A binder for this site on a bacterial DUF952 domain-containing protein has to satisfy several kinds of chemistry at once. Greasy side chains lie beside charged glutamates and exposed backbone, and any polar group that gives up its water needs a new partner.

The target sequence: MLLDIYKILTIEQWEKAQETGQVKVPLDEKDGFIHLSTATQLAATLSFFFEDCETLILLELKQQEFKETLIFEAPSPKDTRNSPFPHLYAPLNIAQVSKVWEIERGAFLLPKEILLKAEHS

The starting binder, a 119-residue nanobody: QVQLQESGGGLVQAGGSLRLSCAASGFTYSNDPSGWYRQAPGKEREFVAWIVRGGNTEYADSVKGRFTISRDNAKNTVYLQMNSLKPEDTAVYYCARLGKLGSTWYKYWGQGTQVTVSS

Structure prediction before any mutation:
Amino acid sequence: MLLDIYKILTIEQWEKAQETGQVKVPLDEKDGFIHLSTATQLAATLSFFFEDCETLILLELKQQEFKETLIFEAPSPKDTRNSPFPHLYAPLNIAQVSKVWEIERGAFLLPKEILLKAEHS
Amino acid sequence: QVQLQESGGGLVQAGGSLRLSCAASGFTYSNDPSGWYRQAPGKEREFVAWIVRGGNTEYADSVKGRFTISRDNAKNTVYLQMNSLKPEDTAVYYCARLGKLGSTWYKYWGQGTQVTVSS
Repeated sequence: MLLDIYKILTIEQWEKAQETGQVKVPLDEKDGFIHLSTATQLAATLSFFFEDCETLILLELKQQEFKETLIFEAPSPKDTRNSPFPHLYAPLNIAQVSKVWEIERGAFLLPKEILLKAEHS
Repeated sequence: QVQLQESGGGLVQAGGSLRLSCAASGFTYSNDPSGWYRQAPGKEREFVAWIVRGGNTEYADSVKGRFTISRDNAKNTVYLQMNSLKPEDTAVYYCARLGKLGSTWYKYWGQGTQVTVSS
């Protein structure tokens, strides 16, 4: 049973993705792959990289959509943990998205569905 | 309350054409990203075609040049024109739509329509 994986976007990036069909984020374009997270990795990702955003978009993806282009790799040079992060070496098309949430920093909570998945991983 | 209803499936000879329709109701927008998947017996469901809000389209390599996805926003209907059909196109065809309900987007699925291509 494969873990679900997630992408965090700004509202503007999600609106653009719905218009164009592809998820584009500047850091991904700079690094040459799409940065993704597992459920257990989401809280840290939000804290370190999105702290100043009030509303974000969370995309859910099924690993089956990506086959060999999805690779779990060592973290960035700044990461002090041993947990690999999912990296996608292909375009991320919105046809591959299974579910999307708006999340608010003021409400501060990941959807309960995702928290349950994180507890069971 | 949201619903996707496929129609237009059937039996056709190889080389023939069919047009599938997917009528949507209950969705907030008429131009939600939408598309078609198919599943042959004993195989995994596979992507066929997708159309996004801006009108851009994407196709699986196996159908490119033969199939065309289109959308009529006034009728809230997505179409799949299938030309030059081959026996390997035989499958149940499902429409899918990424639609918002509350603060969540879900991928909704129709019930499927059978397409059978005889040689």

All structures and binding effects here come from computation, not measurement. Residues are numbered sequentially along each chain, not by an antibody scheme. Each step makes one swap in the template, meaning the best design so far, within the nanobody's binding loops, CDR1, CDR2 and CDR3.

## Step 1: Lys107Thr

Would Lys107Thr in CDR3 leave binding unaffected?

Result: No, predicted binding drops sharply. Lysine hydrogen-bonds to the backbone of target Ala95 and Val97, while threonine yields no reliable model of the complex. It is probably too short to reach those partners. The template keeps lysine.

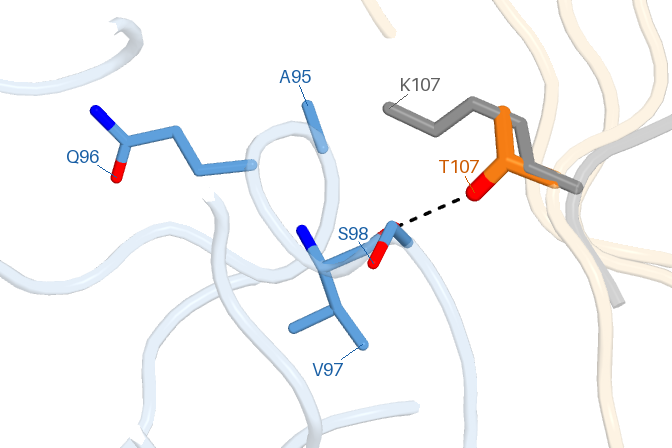
Lys107Thr near target Ala95 and Val97, with the old side chain gray, the new one orange and target residues blue. Dashes in these pictures mark polar contacts in a single prediction; the text counts only contacts that most of the models share.

## Step 2: Trp105Asn

Does Trp105Asn in CDR3 make the nanobody bind better?

Result: No, it is predicted to bind far worse. Tryptophan rests against target Trp14, Ile57, Val100 and Glu102, and its backbone hydrogen-bonds to that of Val100. Asparagine gives no convincing bound structure, plausibly because a small polar group cannot replace a broad ring. Tryptophan stays.

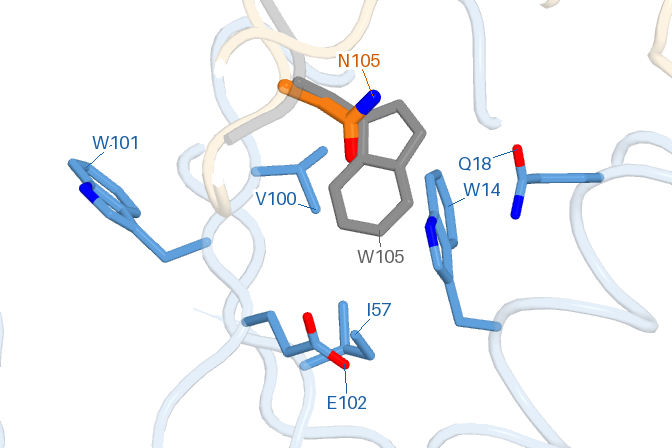
Trp105Asn with target Trp14, Ile57, Val100 and Glu102.

## Step 3: Ser103Arg

Is Ser103Arg in CDR3 likely to gain or lose affinity?

Result: A gain is predicted. Serine makes a backbone-to-backbone hydrogen bond with target Glu102. Arginine keeps it, leans against that residue and forms salt bridges with target Glu102 and Glu104. Positive charge seems to suit this acidic patch, and Arg103 joins the template.

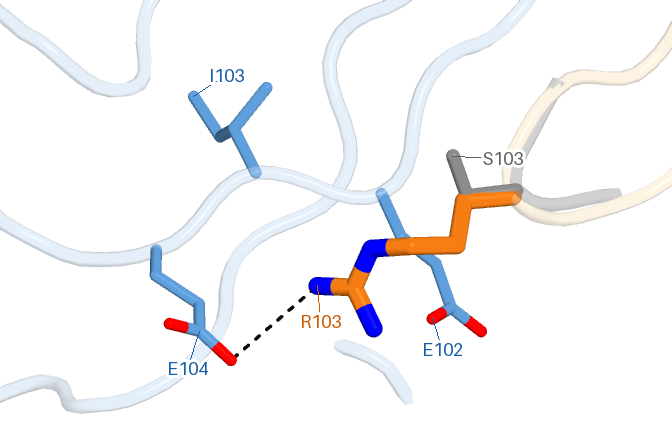
Ser103Arg beside target Glu102 and Glu104.

## Step 4: Arg103Gly

Does Arg103Gly affect binding?

Result: It seems to, as modelled binding weakens greatly. Glycine has no side chain to replace arginine's salt bridges to target Glu102 and Glu104, and the complex becomes uncertain. Added loop flexibility may also contribute. Arginine stays.

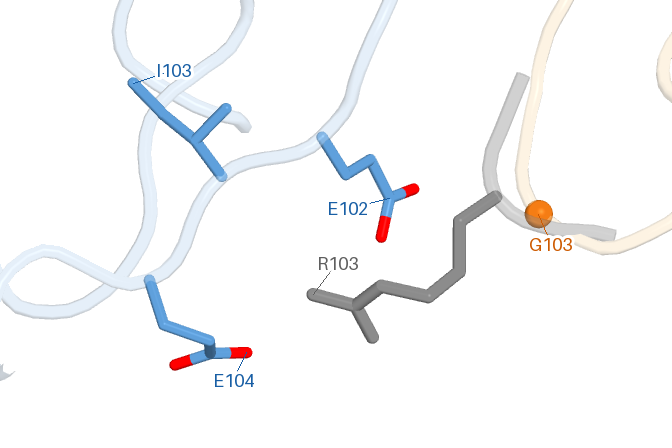
Arg103Gly beside target Glu102 and Glu104.

## Step 5: Thr104Trp

Is it true that Thr104Trp in CDR3 leaves binding unchanged?

Result: No, computed binding falls steeply. Threonine lies against target Lys99 and Trp101, whereas the tryptophan variant cannot be placed reliably. The big ring may not fit where the loop runs along the target's strand. Threonine remains.

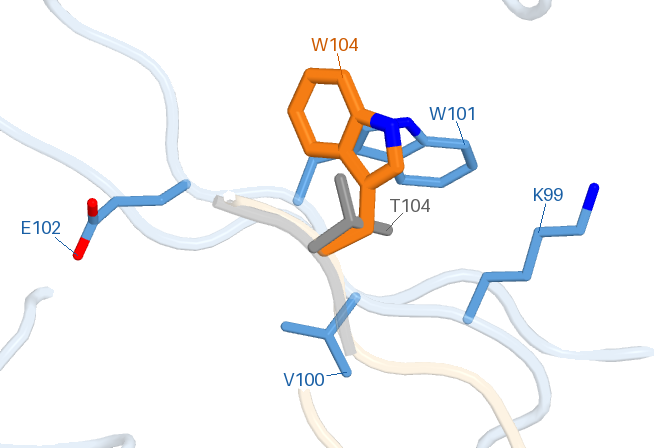
Thr104Trp near target Lys99 and Trp101.

## Step 6: Lys100Arg

Does Lys100Arg in CDR3 improve binding?

Result: Yes, predicted binding goes up. Both residues form a salt bridge with target Glu102. Meanwhile, binder Arg103 loses its bridge to that glutamate, and binder Thr104 loses touch with target Trp101. Arginine's broad charged tip may pair better with the acid, but the contacts alone do not explain the gain. Arg100 enters the template.

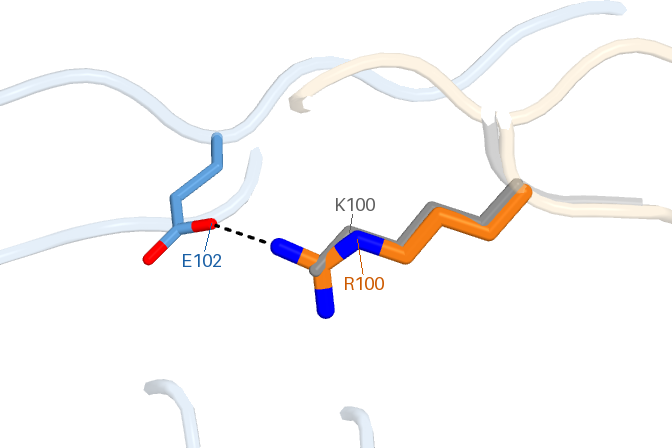
Lys100Arg beside target Glu102.

## Step 7: Trp105Met

Should Trp105Met raise or lower affinity?

Result: A large loss is expected. Methionine keeps tryptophan's contacts with target Trp14 and Val100, including the backbone bond, but loses Ile57 and Glu102.

The interface also shifts elsewhere. Binder Arg53 gains a salt bridge to target Glu15, and binder Leu98 meets target Val97 and Val100. However, binder Gly54, Asn56 and Lys107 lose hydrogen bonds to the backbone of target Glu19, Thr20 and Val97, respectively. The rigid ring probably helps seat the whole nanobody, and it stays.

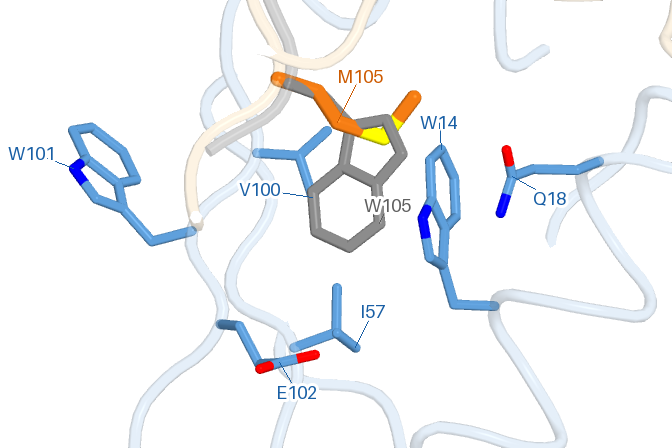
Trp105Met with target Trp14, Ile57, Val100 and Glu102.

## Step 8: Lys107Leu

Does Lys107Leu change how well the nanobody binds?

Result: Apparently so, with far weaker binding predicted. Leucine's side chain cannot make lysine's hydrogen bonds to target Ala95 and Val97, and no dependable complex emerges. Together with the threonine swap, this suggests a need for both reach and a hydrogen-bond donor. Lysine is retained.

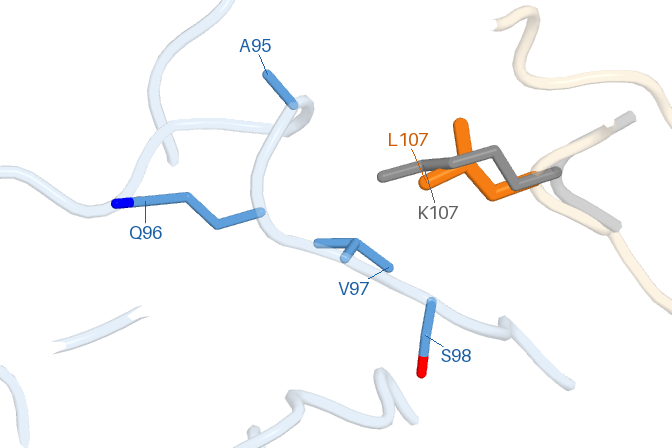
Lys107Leu near target Ala95 and Val97.

## Step 9: Arg103Phe

Would binding be unaffected by Arg103Phe?

Result: No, it drops heavily in the model. Phenylalanine preserves the backbone bond and contact with target Glu102, but gives up arginine's contact and salt bridge with target Glu104. Bulk appears to be no substitute for charge, so the template keeps arginine.

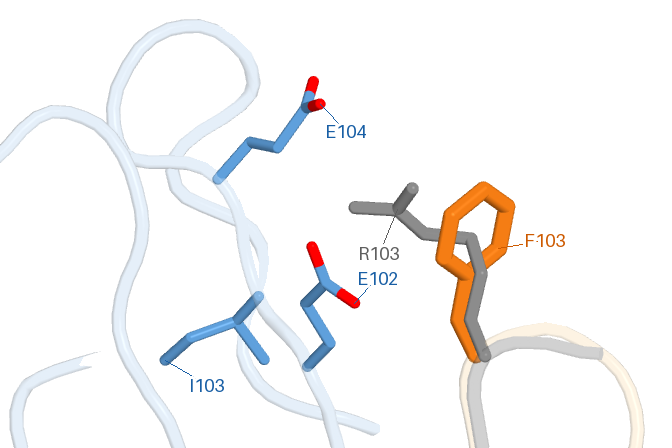
Arg103Phe beside target Glu102 and Glu104.

## Step 10: Val52Ser

Does Val52Ser in CDR2 strengthen binding?

Result: Yes, computed binding improves. Valine touches target Glu19, Thr20, Gly21 and Ile94. Serine still lies against Thr20 and hydrogen-bonds to the backbone of Glu19. Nearby, binder Trp50 picks up target Ile94, while binder Arg53 stops nestling against target Glu19. A small hydroxyl probably suits this exposed backbone better than a greasy branch. Ser52 is carried forward.

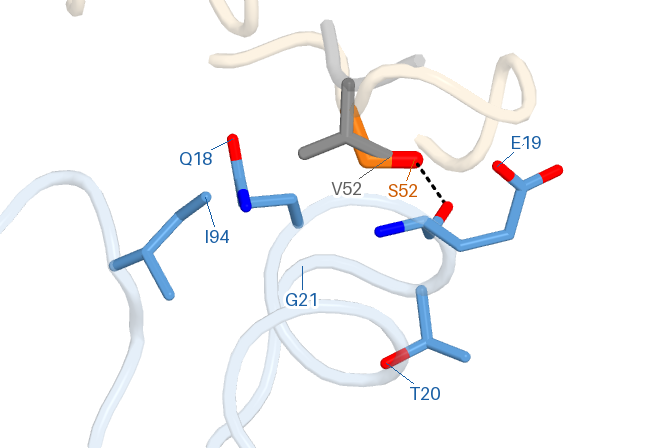
Val52Ser among target Glu19, Thr20, Gly21 and Ile94.

## Step 11: Asn31Thr

Is Asn31Thr in CDR1 likely to gain or lose affinity?

Result: Likely neither, as predicted affinity holds. Neither residue makes lasting contact with the target, which probably explains the indifference. The template is unchanged.

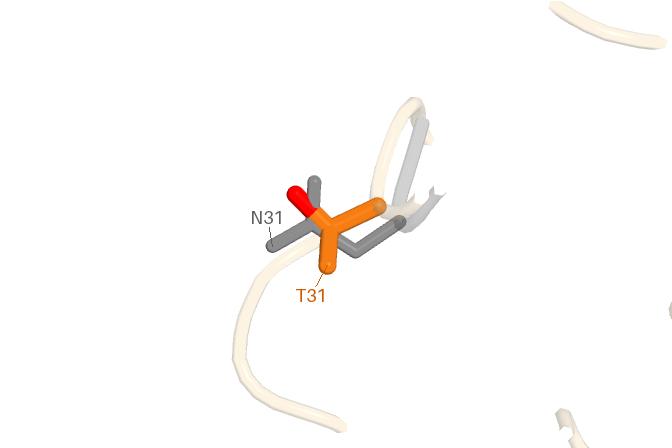
Asn31Thr, with no target residue close enough to draw.

## Step 12: Leu101Arg

Does Leu101Arg in CDR3 affect binding?

Result: It doesn't appear to, with computed binding about the same. Neither leucine nor arginine steadily engages the target, suggesting that extra positive charge does little without a partner. Leucine stays.

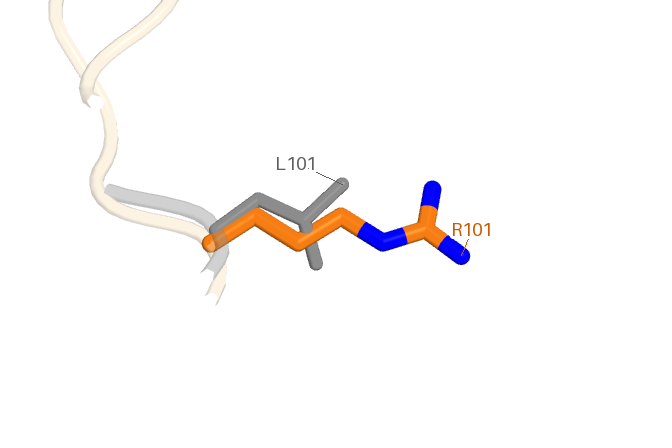
Leu101Arg, with no target residue near enough to show.

## Step 13: Tyr106Trp

Is it true that Tyr106Trp in CDR3 makes no difference?

Result: No, predicted binding drops. Both aromatic residues lie against target Lys99, so the contacts do not account for the loss. Tyrosine remains in the template.

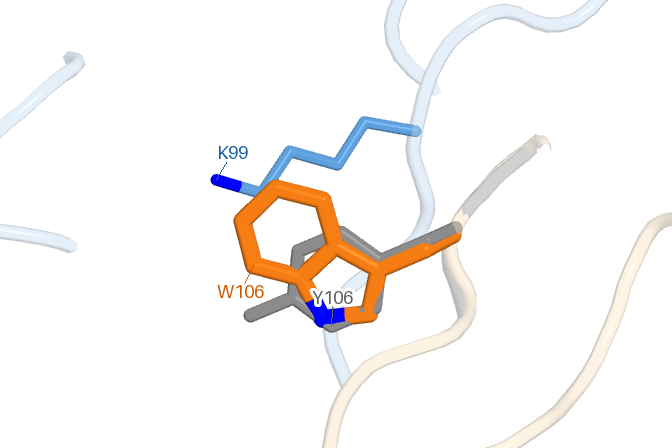
Tyr106Trp beside target Lys99.

## Step 14: Asn56Asp

Does Asn56Asp in CDR2 give better binding?

Result: No, modelled binding stays about level. Both residues touch target Thr20, but aspartate lacks asparagine's amide donor and loses the hydrogen bond to that residue's backbone. The bond seems to add little on balance. The template keeps asparagine.

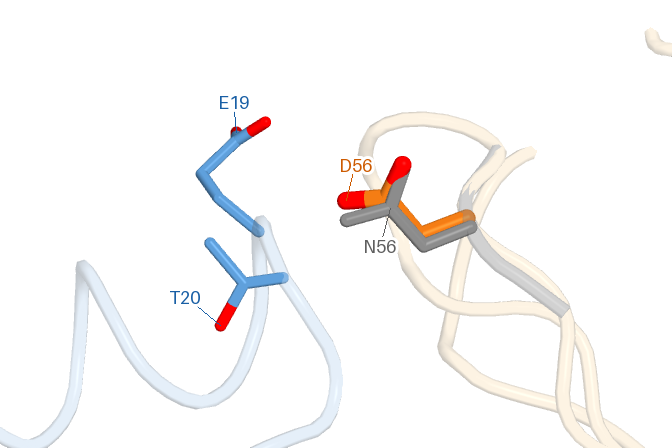
Asn56Asp near target Glu19 and Thr20.

## Step 15: Tyr106Ala

Would Tyr106Ala gain or lose affinity?

Result: It is expected to lose affinity. Where tyrosine rests against target Lys99, alanine only grazes target Ser98. Binder Thr104 and Trp105 also lose their packing against target Lys99 and Glu102, respectively. Since tryptophan also falls short, tyrosine's particular size and shape may support this stretch of loop. It stays.

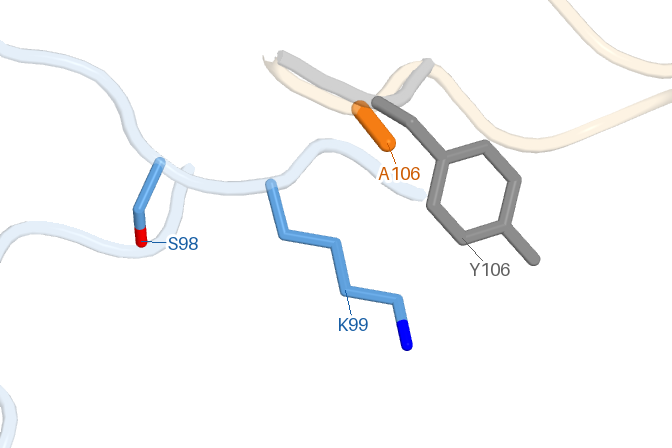
Tyr106Ala near target Ser98 and Lys99.

## Step 16: Ser52His

Does Ser52His alter binding?

Result: It seems to, as predicted binding weakens severely. Serine hydrogen-bonds to the backbone of target Glu19 and touches target Thr20, while histidine leaves no trustworthy bound arrangement. Its ring probably crowds a space that accepts serine or valine. Serine is kept.

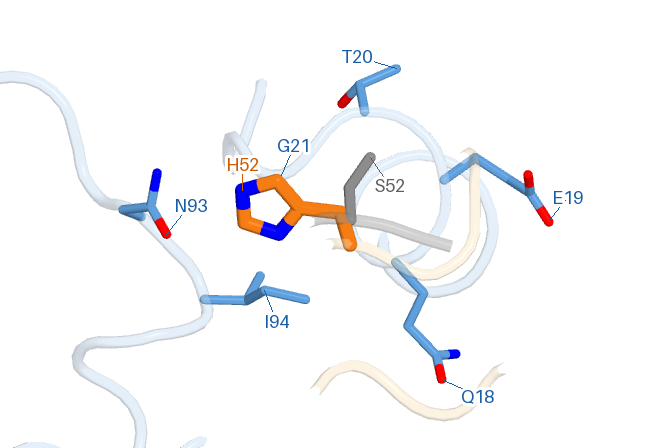
Ser52His among target Glu19, Thr20, Gly21 and Ile94.

## What this target wants

The best design carries Val52Ser + Lys100Arg + Ser103Arg. It is predicted to bind far better than the starting nanobody, and its interface is modelled with confidence.

Its sequence: QVQLQESGGGLVQAGGSLRLSCAASGFTYSNDPSGWYRQAPGKEREFVAWISRGGNTEYADSVKGRFTISRDNAKNTVYLQMNSLKPEDTAVYYCARLGRLGRTWYKYWGQGTQVTVSS

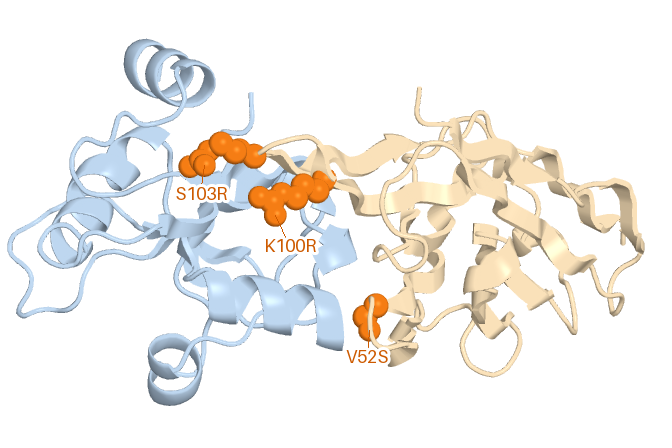
The final complex, with the target pale blue, the binder pale orange and side chains that differ from the start as orange spheres.

The predictions favor an interface built around CDR3, whose backbone pairs with target Val100 and Glu102. Binder position 105 wants tryptophan's broad ring against target Trp14, Ile57 and Val100, and position 107 wants a long hydrogen-bond donor, lysine, for the backbone of target Ala95 and Val97. Arginines at binder positions 100 and 103 match target Glu102 and Glu104, while binder Thr104 and Tyr106 fit against target Lys99. In CDR2, a small polar serine at position 52 suits the backbone of target Glu19.

On the binder, the predictions argue against bulky rings at 52 and 104, uncharged residues at 103 and 107, smaller side chains at 105, and either tryptophan or alanine at 106. The swaps tried at 31, 56 and 101 hardly change predicted binding, so those positions appear to offer more freedom.